# Designing a minibinder for an Immunity protein 30 domain-containing protein

The target is an Immunity protein 30 domain-containing protein from Lysinibacillus.

Target sequence: MKMELGMKIEKIINGKLMDPDMEMEEFEQLLSEIIKSNNSEYIRALYLAFDDRFELPEYGENLLYTVEHSRIMFGDEIGFEILIEMLPKMLPHAQQWAEWMHARILNEEIGRKIYAALVSNADPNLQKLVINIMNQLKEESPSHYDSTAEVLSIIEARTGELL

Starting binder sequence: SPEERREFLEALIDRLREIGYQHGQHISGALRLLRRAVENAGELSPEDAEWFYDELVAIAADLDIDLMLRRQAKKAAERLAERLAA

A model of the two together, with the target as the first chain:
Amino acid sequence: MKMELGMKIEKIINGKLMDPDMEMEEFEQLLSEIIKSNNSEYIRALYLAFDDRFELPEYGENLLYTVEHSRIMFGDEIGFEILIEMLPKMLPHAQQWAEWMHARILNEEIGRKIYAALVSNADPNLQKLVINIMNQLKEESPSHYDSTAEVLSIIEARTGELL
Amino acid sequence: SPEERREFLEALIDRLREIGYQHGQHISGALRLLRRAVENAGELSPEDAEWFYDELVAIAADLDIDLMLRRQAKKAAERLAERLAA
Repeated sequence: MKMELGMKIEKIINGKLMDPDMEMEEFEQLLSEIIKSNNSEYIRALYLAFDDRFELPEYGENLLYTVEHSRIMFGDEIGFEILIEMLPKMLPHAQQWAEWMHARILNEEIGRKIYAALVSNADPNLQKLVINIMNQLKEESPSHYDSTAEVLSIIEARTGELL
Repeated sequence: SPEERREFLEALIDRLREIGYQHGQHISGALRLLRRAVENAGELSPEDAEWFYDELVAIAADLDIDLMLRRQAKKAAERLAERLAA
């Protein structure tokens, strides 16, 4: 099971989601198996599969829900820390997916505060990536203007940088 | 029939707007239907295809709609235009 599951994850990462040979039902079963595995390394690996060139965006959305489920599997702090860790490996090829992930975090009042606190304690290069995403969302998503300002304010308060 | 295809697309567009205004909803079912509708666009009359394209462009331009859905509508409009030009 672990070797077989790891091989299927590797196929997903190698760009199969751009034109997958896997039916949606099979894909959903695979994602369910990853969740049941309770293995954070599989979640980290899934972040590598995102690509703005997805031919089948519904697969990408299901992939998104799976990595977000890491917050249920391991708690908010660990789930968000995985995202922060993997963010450099998503950029620039999955920029739009990374932005959407952050927009979804911004929709959650408690979640965005936890996330901002974690980012404020992260390596400065990781902070910069998140700040750039927040600035992009502020420009492209008027409904997130106040929530991006809140996140940027929390990061600024902890780092002393103007955001 | 052409009328049934147009009615389906009208319902799809209405559904996309509904979930697009709700931000953060699960949209995978609607995205799958949208992709298949664009793949089958050759079955549309020129008038219905132009209408479908215009509706997708309108969704992509509506800043009150969820960011991902706007981006997917833009991609769908671009793919539709390519198929109609062929």

Every structure and binding verdict here is a prediction from computer modeling, not a measurement.

## Design 1

In the starting binder, our first parent, Arg32 lies against target Glu58, Leu67 grazes target Leu137 and Glu140, and Met68 rests on target Trp97 and Trp100. What does p.Arg32Ile + p.Leu67Met + p.Met68Ala do?

Prediction: The design ranks worse, with no reliable placement on the target. Alanine probably covers the tryptophans poorly, though any of the substitutions could contribute.

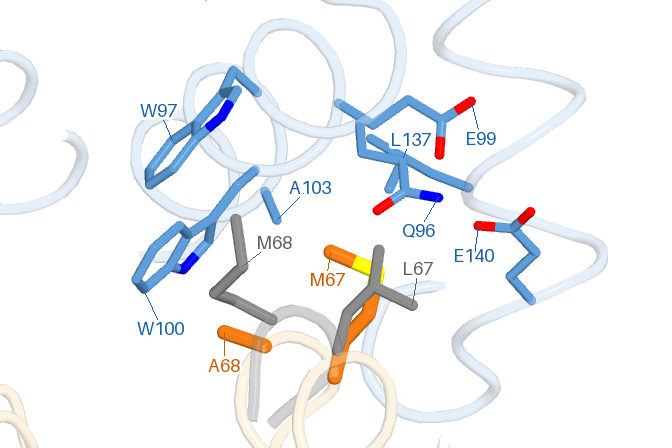
Binder p.Leu67Met and p.Met68Ala near target Trp97, Trp100 and Leu137, with old side chains gray, new ones orange and target residues blue. Dashes in these pictures mark polar contacts in a single prediction; a bond that most other predictions lack is treated as absent in the text.

## Design 2

Binder Ile27 contacts target Glu61 and Trp100, and Ser28 contacts target Glu58 and Glu61; both form backbone hydrogen bonds to Glu61. Binder Ser45 has no lasting contact. How does p.Ile27Ala + p.Ser28Ala + p.Ser45Thr fare?

Prediction: It is expected to be a stronger binder and becomes the parent. The alanines only brush target Glu61 and Tyr65, but the backbone of binder Gly29 now bonds to both, and that of Ala30 to Glu61. Binder Gln25 and His26 release Tyr65. Smaller side chains may let the start of helix 2 settle differently against the glutamate.

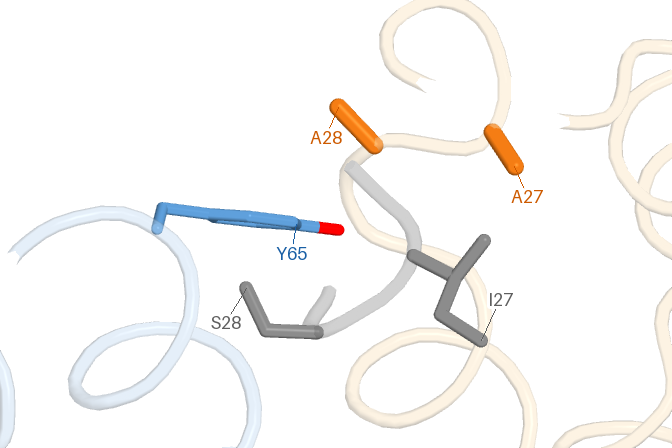
Binder p.Ile27Ala and p.Ser28Ala beside target Tyr65, with the old binder overlaid on the new pose.

## Design 3

Binder Gln25 skims target Arg104, the Ala30 backbone bonds to target Glu61, and Gln72 meets target Pro57. What follows from p.Gln25Gly + p.Ala30Pro + p.Gln72Leu?

Prediction: The predicted effect is negative, so the parent stays. Binder Gly25 bonds to target Tyr65 and Leu72 keeps the Pro57 contact, but backbone bonds to Glu61 move from binder positions 29–31 to 27–28. Proline, which has no amide hydrogen to donate, is a plausible cause.

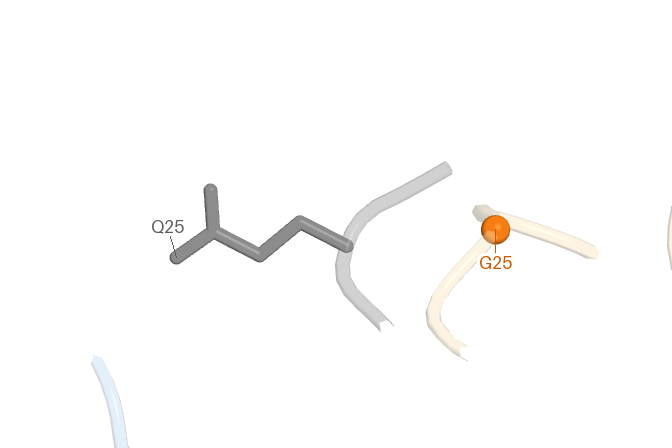
Binder p.Gln25Gly, with the old binder overlaid on the new pose and no target residue close enough to draw.

## Design 4

Binder Ala27 lightly touches target Glu61 and Tyr65, Met68 lies across target Gln96, Trp97 and Trp100, and Lys75 grazes target Asp52 and Gln96. What is expected of p.Ala27Gly + p.Met68Ala + p.Lys75Ser?

Prediction: It ranks far worse, and its binding position is uncertain. Shortening Met68 again may leave the aromatic patch uncovered, while glycine could loosen helix 2.

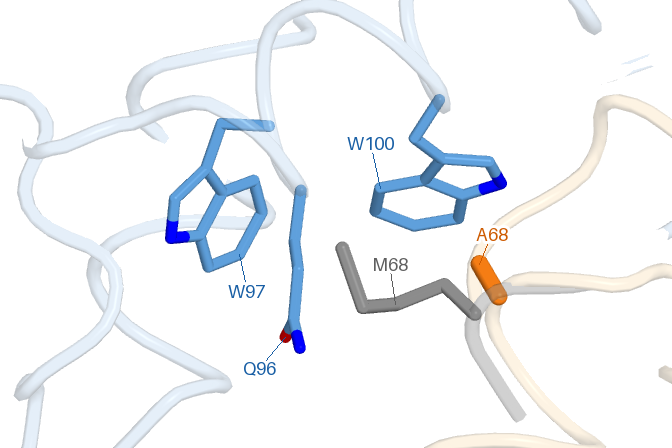
Binder p.Met68Ala near target Gln96, Trp97 and Trp100, with the variant overlaid on the parent's pose.

## Design 5

Binder His23 just reaches target Asn107. Binder Arg70 bonds to the backbone of target Glu140, while Arg71 leans on target Gln96 and forms salt bridges with Glu99 and Glu140. How does p.His23Asn + p.Arg70Asn + p.Arg71Ser compare?

Prediction: The set is predicted to diminish binding greatly, and no dependable complex emerges. Asparagine and serine may be too short to replace the arginines' polar contacts.

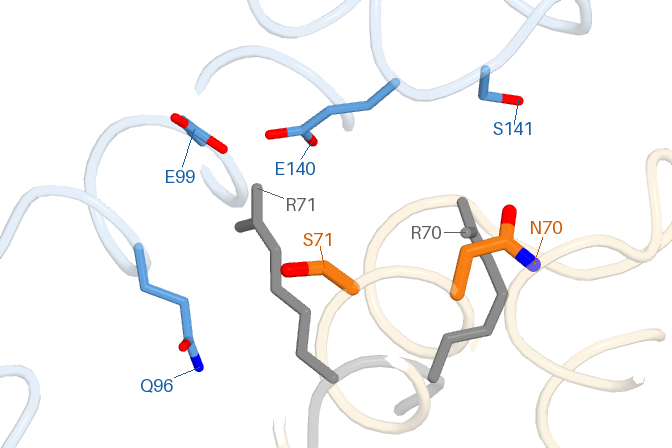
Binder p.Arg70Asn and p.Arg71Ser near target Gln96, Glu99 and Glu140.

## Design 6

Binder Ala28 brushes target Glu61 and Tyr65, Met68 covers target Gln96, Trp97 and Trp100, and Lys75 sits loosely by target Asp52 and Gln96. What happens with p.Ala28Met + p.Met68Phe + p.Lys75Ala?

Prediction: A much weaker binder is expected, with no trustworthy pose. A rigid phenyl ring may fit the tryptophans less well than flexible methionine, although the other substitutions could equally be responsible.

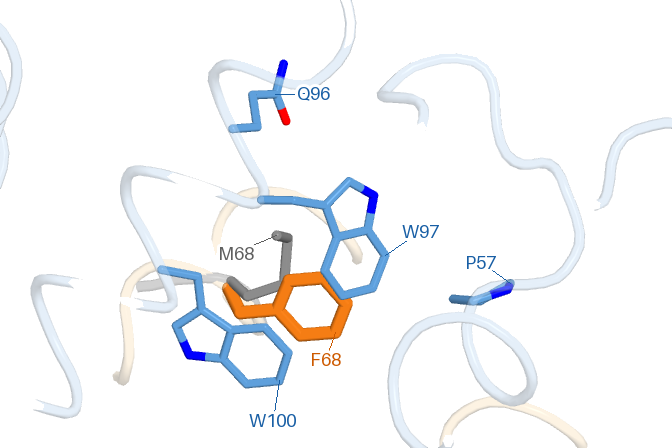
Binder p.Met68Phe among target Pro57, Gln96, Trp97 and Trp100.

## Design 7

Binder Leu31 nestles against target Pro57, Glu61 and Trp100, and Arg32 forms a salt bridge with target Glu28; both backbones bond to Glu61. Binder Arg70 bonds to the target's Glu140 backbone. Where does p.Leu31Ile + p.Arg32Met + p.Arg70Ala rank?

Prediction: It ranks far worse and cannot be placed with confidence. Removing positive charges that face an acidic surface is a likely cost, and isoleucine's branching may also disturb the fit.

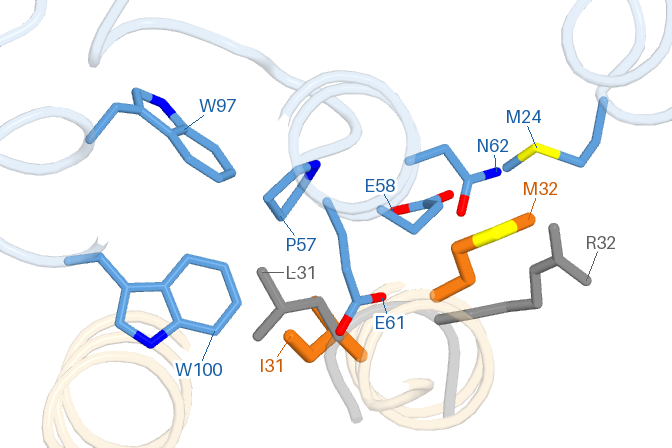
Binder p.Leu31Ile and p.Arg32Met near target Pro57, Glu58, Glu61 and Trp100, with the variant overlaid on the parent's pose.

## Design 8

Binder Gln25 skims target Arg104, Leu63 rests on target Pro142, and Arg71 contacts target Gln96 while pairing with Glu99 and Glu140. What does p.Gln25Gly + p.Leu63Glu + p.Arg71Gln bring?

Prediction: The combination is predicted to boost binding and is carried forward, in a shifted pose. Binder Gln71 hydrogen-bonds to target Gln96 and Trp100 and lies against the latter, while Glu63 stays on Pro142. Binder Gly25, His26 and Ala27 engage target Tyr65 as Gly24 and Gly29 lose their backbone bonds. The new fit may outweigh the lost salt bridges, but no substitution can be credited alone.

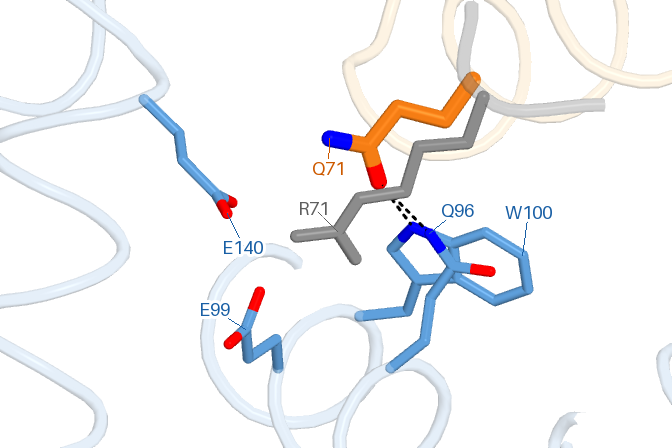
Binder p.Arg71Gln near target Gln96, Glu99, Trp100 and Glu140.

## Design 9

The backbone of binder Ala27 now bonds to target Tyr65. What is the effect of p.Ala27Val alone?

Prediction: The substitution is predicted to be harmful and is dropped. Valine keeps the bond and adds contact with target Glu61, so the contacts do not explain the decline. Its branched side chain may suit the start of a helix less well.

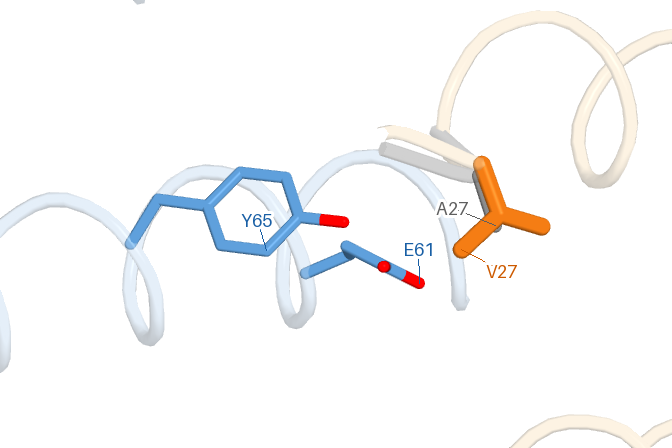
Binder p.Ala27Val beside target Glu61 and Tyr65.

## Design 10

Binder Gly25 and Ala27 make backbone bonds to target Tyr65, and Gln71 bonds to target Gln96 and Trp100. How does p.Gly25Leu + p.Ala27Asn + p.Gln71Lys perform?

Prediction: The predicted effect is strongly negative, leaving the pose unresolved. Larger residues may disrupt the turn beside Tyr65, and lysine, unlike glutamine, cannot accept a hydrogen bond through its side chain.

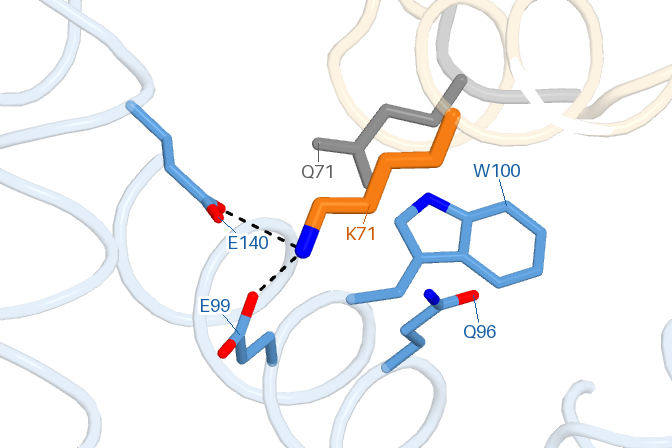
Binder p.Gln71Lys near target Gln96, Glu99, Trp100 and Glu140.

## Design 11

Binder His26 rests on target Tyr65, the Ala27 backbone bonds to that tyrosine, and Glu63 meets target Pro142. What comes of p.His26Val + p.Ala27Lys + p.Glu63Tyr?

Prediction: This is expected to be a far weaker binder, without a credible docking position. Valine lacks histidine's flat ring for resting on tyrosine, and the other replacements may be too bulky.

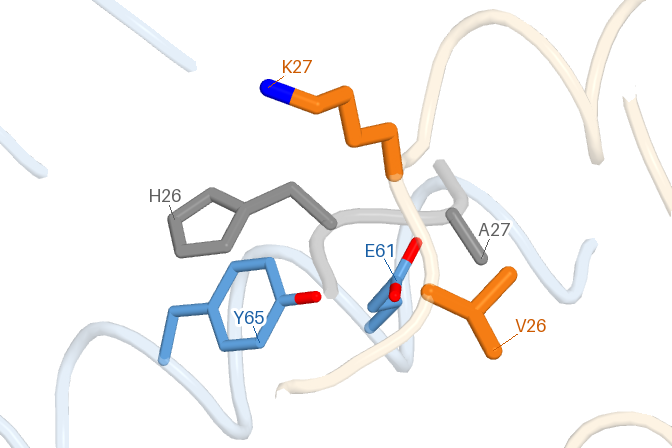
Binder p.His26Val and p.Ala27Lys beside target Glu61 and Tyr65.

## Design 12

Binder His26 and Ala27 engage target Tyr65, while Met68 now lies among target Glu61, Leu64, Trp100 and Arg104. What about p.His26Ile + p.Ala27Asn + p.Met68Leu?

Prediction: The design ranks far worse, and the model finds no convincing arrangement. Leucine preserves hydrophobicity but perhaps not methionine's reach; the substitutions beside Tyr65 could also account for the result.

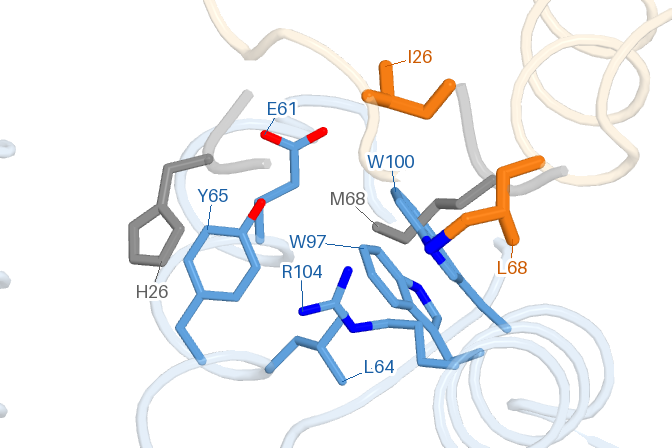
Binder p.His26Ile and p.Met68Leu near target Glu61, Leu64, Tyr65 and Trp100.

## Design 13

Binder Ala28 sits against target Glu58. What does p.Ala28Asn change?

Prediction: It is predicted to be harmless, ranking about level with the parent, which is retained. Asparagine keeps the Glu58 contact, reaches target Tyr65 and hydrogen-bonds to target Asn62. The cost of taking a polar group out of water may cancel those gains.

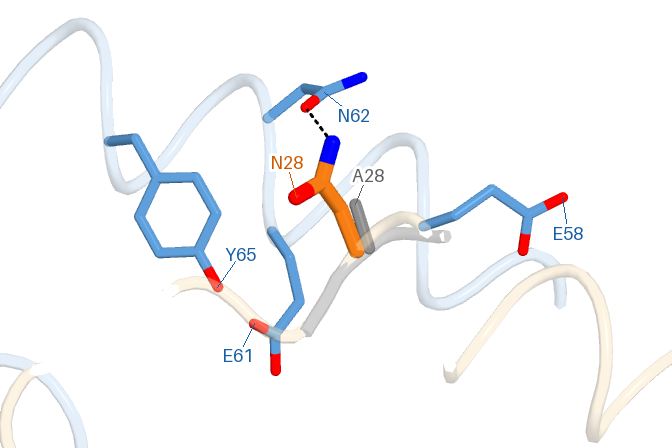
Binder p.Ala28Asn among target Glu58, Glu61, Asn62 and Tyr65.

## Design 14

Binder Arg32 contacts target Glu58, Arg35 forms a salt bridge with that glutamate and rests on target Leu56, and Lys75 bonds to target Gln96. How does p.Arg32Asn + p.Arg35His + p.Lys75Leu rank?

Prediction: Much worse, with no well-defined binding mode. The shorter, largely neutral replacements probably complement Glu58 poorly, and leucine's side chain cannot hydrogen-bond to Gln96.

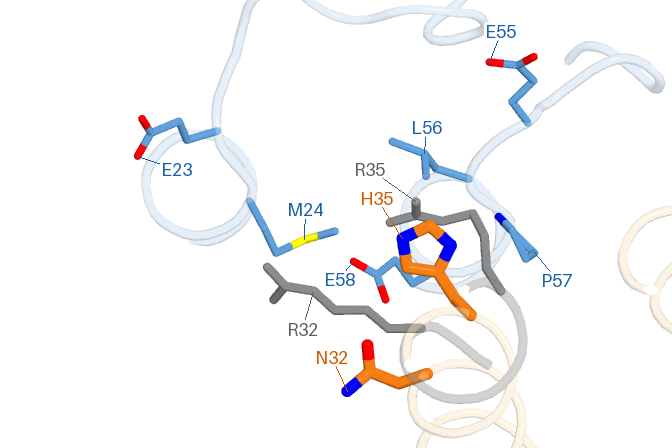
Binder p.Arg32Asn and p.Arg35His near target Glu55, Leu56, Pro57 and Glu58.

## Design 15

Binder Gln72, in helix 4, lies against target Trp100. What does p.Gln72Leu do by itself?

Prediction: It is predicted to be helpful and joins the parent. Leucine contacts target Pro57 as well as Trp100, and a nonpolar side chain plausibly suits these rings better than an amide. Binder His26 also gains bonds to target Glu61 and Asn62, and the Ala27 backbone switches from Tyr65 to Glu61. In design 3, the accompanying proline or the different parent may have masked this benefit.

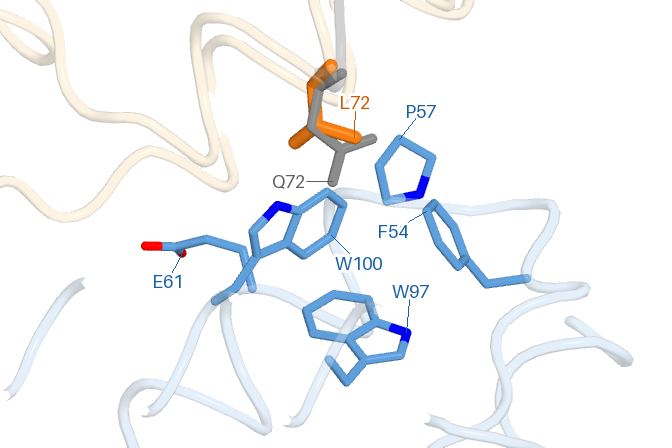
Binder p.Gln72Leu near target Pro57, Trp97 and Trp100.

## Design 16

Binder Leu12 and Ile19 in helix 1, and Ala73 in helix 4, make no persistent contact with the target. What is the outcome of p.Leu12Thr + p.Ile19Leu + p.Ala73Ser?

Prediction: The predicted effect is positive, making this the new parent. The replacements also stay off the target, but binder Arg32 regains its salt bridge with target Glu28 and Met68 reaches target Trp97, while His26 loses its bond to Glu61. A subtle repacking of the helices could be responsible.

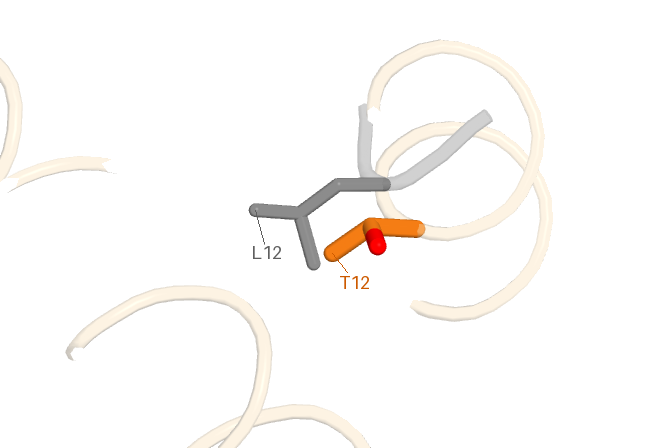
Binder p.Leu12Thr, with no target residue close enough to draw.

## Design 17

Binder Glu39 in helix 2, and Phe52 and Val57 in helix 3, have no lasting target contacts. What is the outcome of p.Glu39Tyr + p.Phe52Leu + p.Val57Gln?

Prediction: These substitutions are predicted to diminish binding sharply and are dropped. None engages the target, yet binder His23 and His26 lose their bonds to target Asn107 and Asn62, and Ala27 no longer packs against Glu61. Altered packing within the binder may displace this stretch.

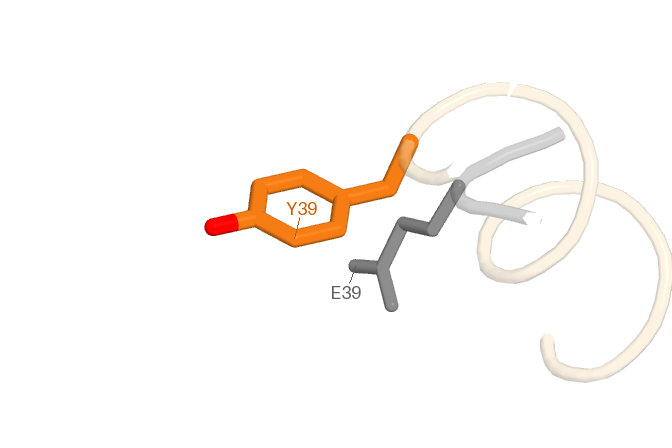
Binder p.Glu39Tyr, with no target residue close enough to draw.

## Design 18

Ala86, the binder's C-terminal residue, has no steady partner on the target. What does p.Ala86Ser do?

Prediction: The predicted effect is neutral, and the parent stands. Serine likewise stays clear of the target. The salt bridge between binder Arg32 and target Glu28 disappears, suggesting that this pairing is dispensable.

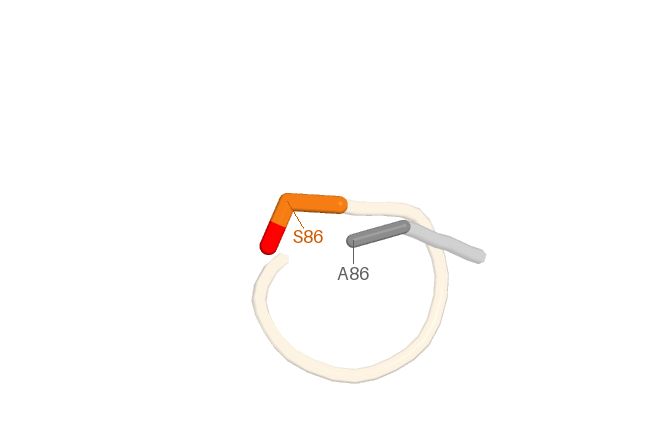
Binder p.Ala86Ser, with no target residue close enough to draw.

## What the predictions favor

Design 16 is the best overall, combining the substitutions from designs 2, 8, 15 and 16. It ranks far better than the starting binder, and its interface is predicted with confidence.

Final binder sequence: SPEERREFLEATIDRLRELGYQHGGHAAGALRLLRRAVENAGELTPEDAEWFYDELVAIAADEDIDLMLRQLSKKAAERLAERLAA

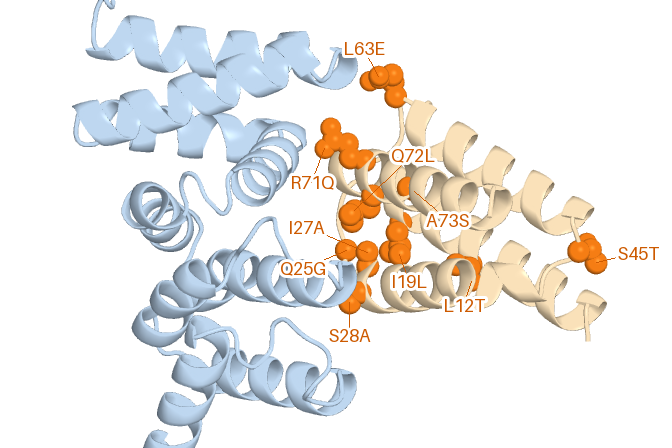
The whole final complex, with the target pale blue, the binder pale orange and side chains that differ from the start as orange spheres.

Around target Trp100, the predictions favor nonpolar side chains from helix 4. Binder Leu67 and Met68 both contact this ring, with Met68 also reaching target Leu64 and Trp97, and Leu72 spans Trp100 and Pro57. Leu72 has the clearest support, having been tested alone. Every design replacing Met68 ranks worse, though each carries other substitutions. Alongside, binder Gln71 supplies an amide that bonds to target Gln96 and Trp100.

At the start of helix 2, the predictions favor alanine at binder position 27 and alanine or asparagine at 28, with backbone amides available to target Glu61. Binder Leu31 lies against target Glu58 and Glu61, and the long, positive Arg32 and Arg35 complement Glu58. Polar residues complete the rim: binder His23 bonds to target Asn107, His26 bonds to Asn62 and rests on Tyr65, and Glu63 and Arg70 bond to Ser143.

The predictions argue against valine at binder position 27 and, less conclusively, against proline at 30 or replacing His26, Met68 or the arginines at 32, 35 and 70. They also caution against treating the rest of the binder as freely changeable, since substitutions away from the target can move predicted binding in either direction.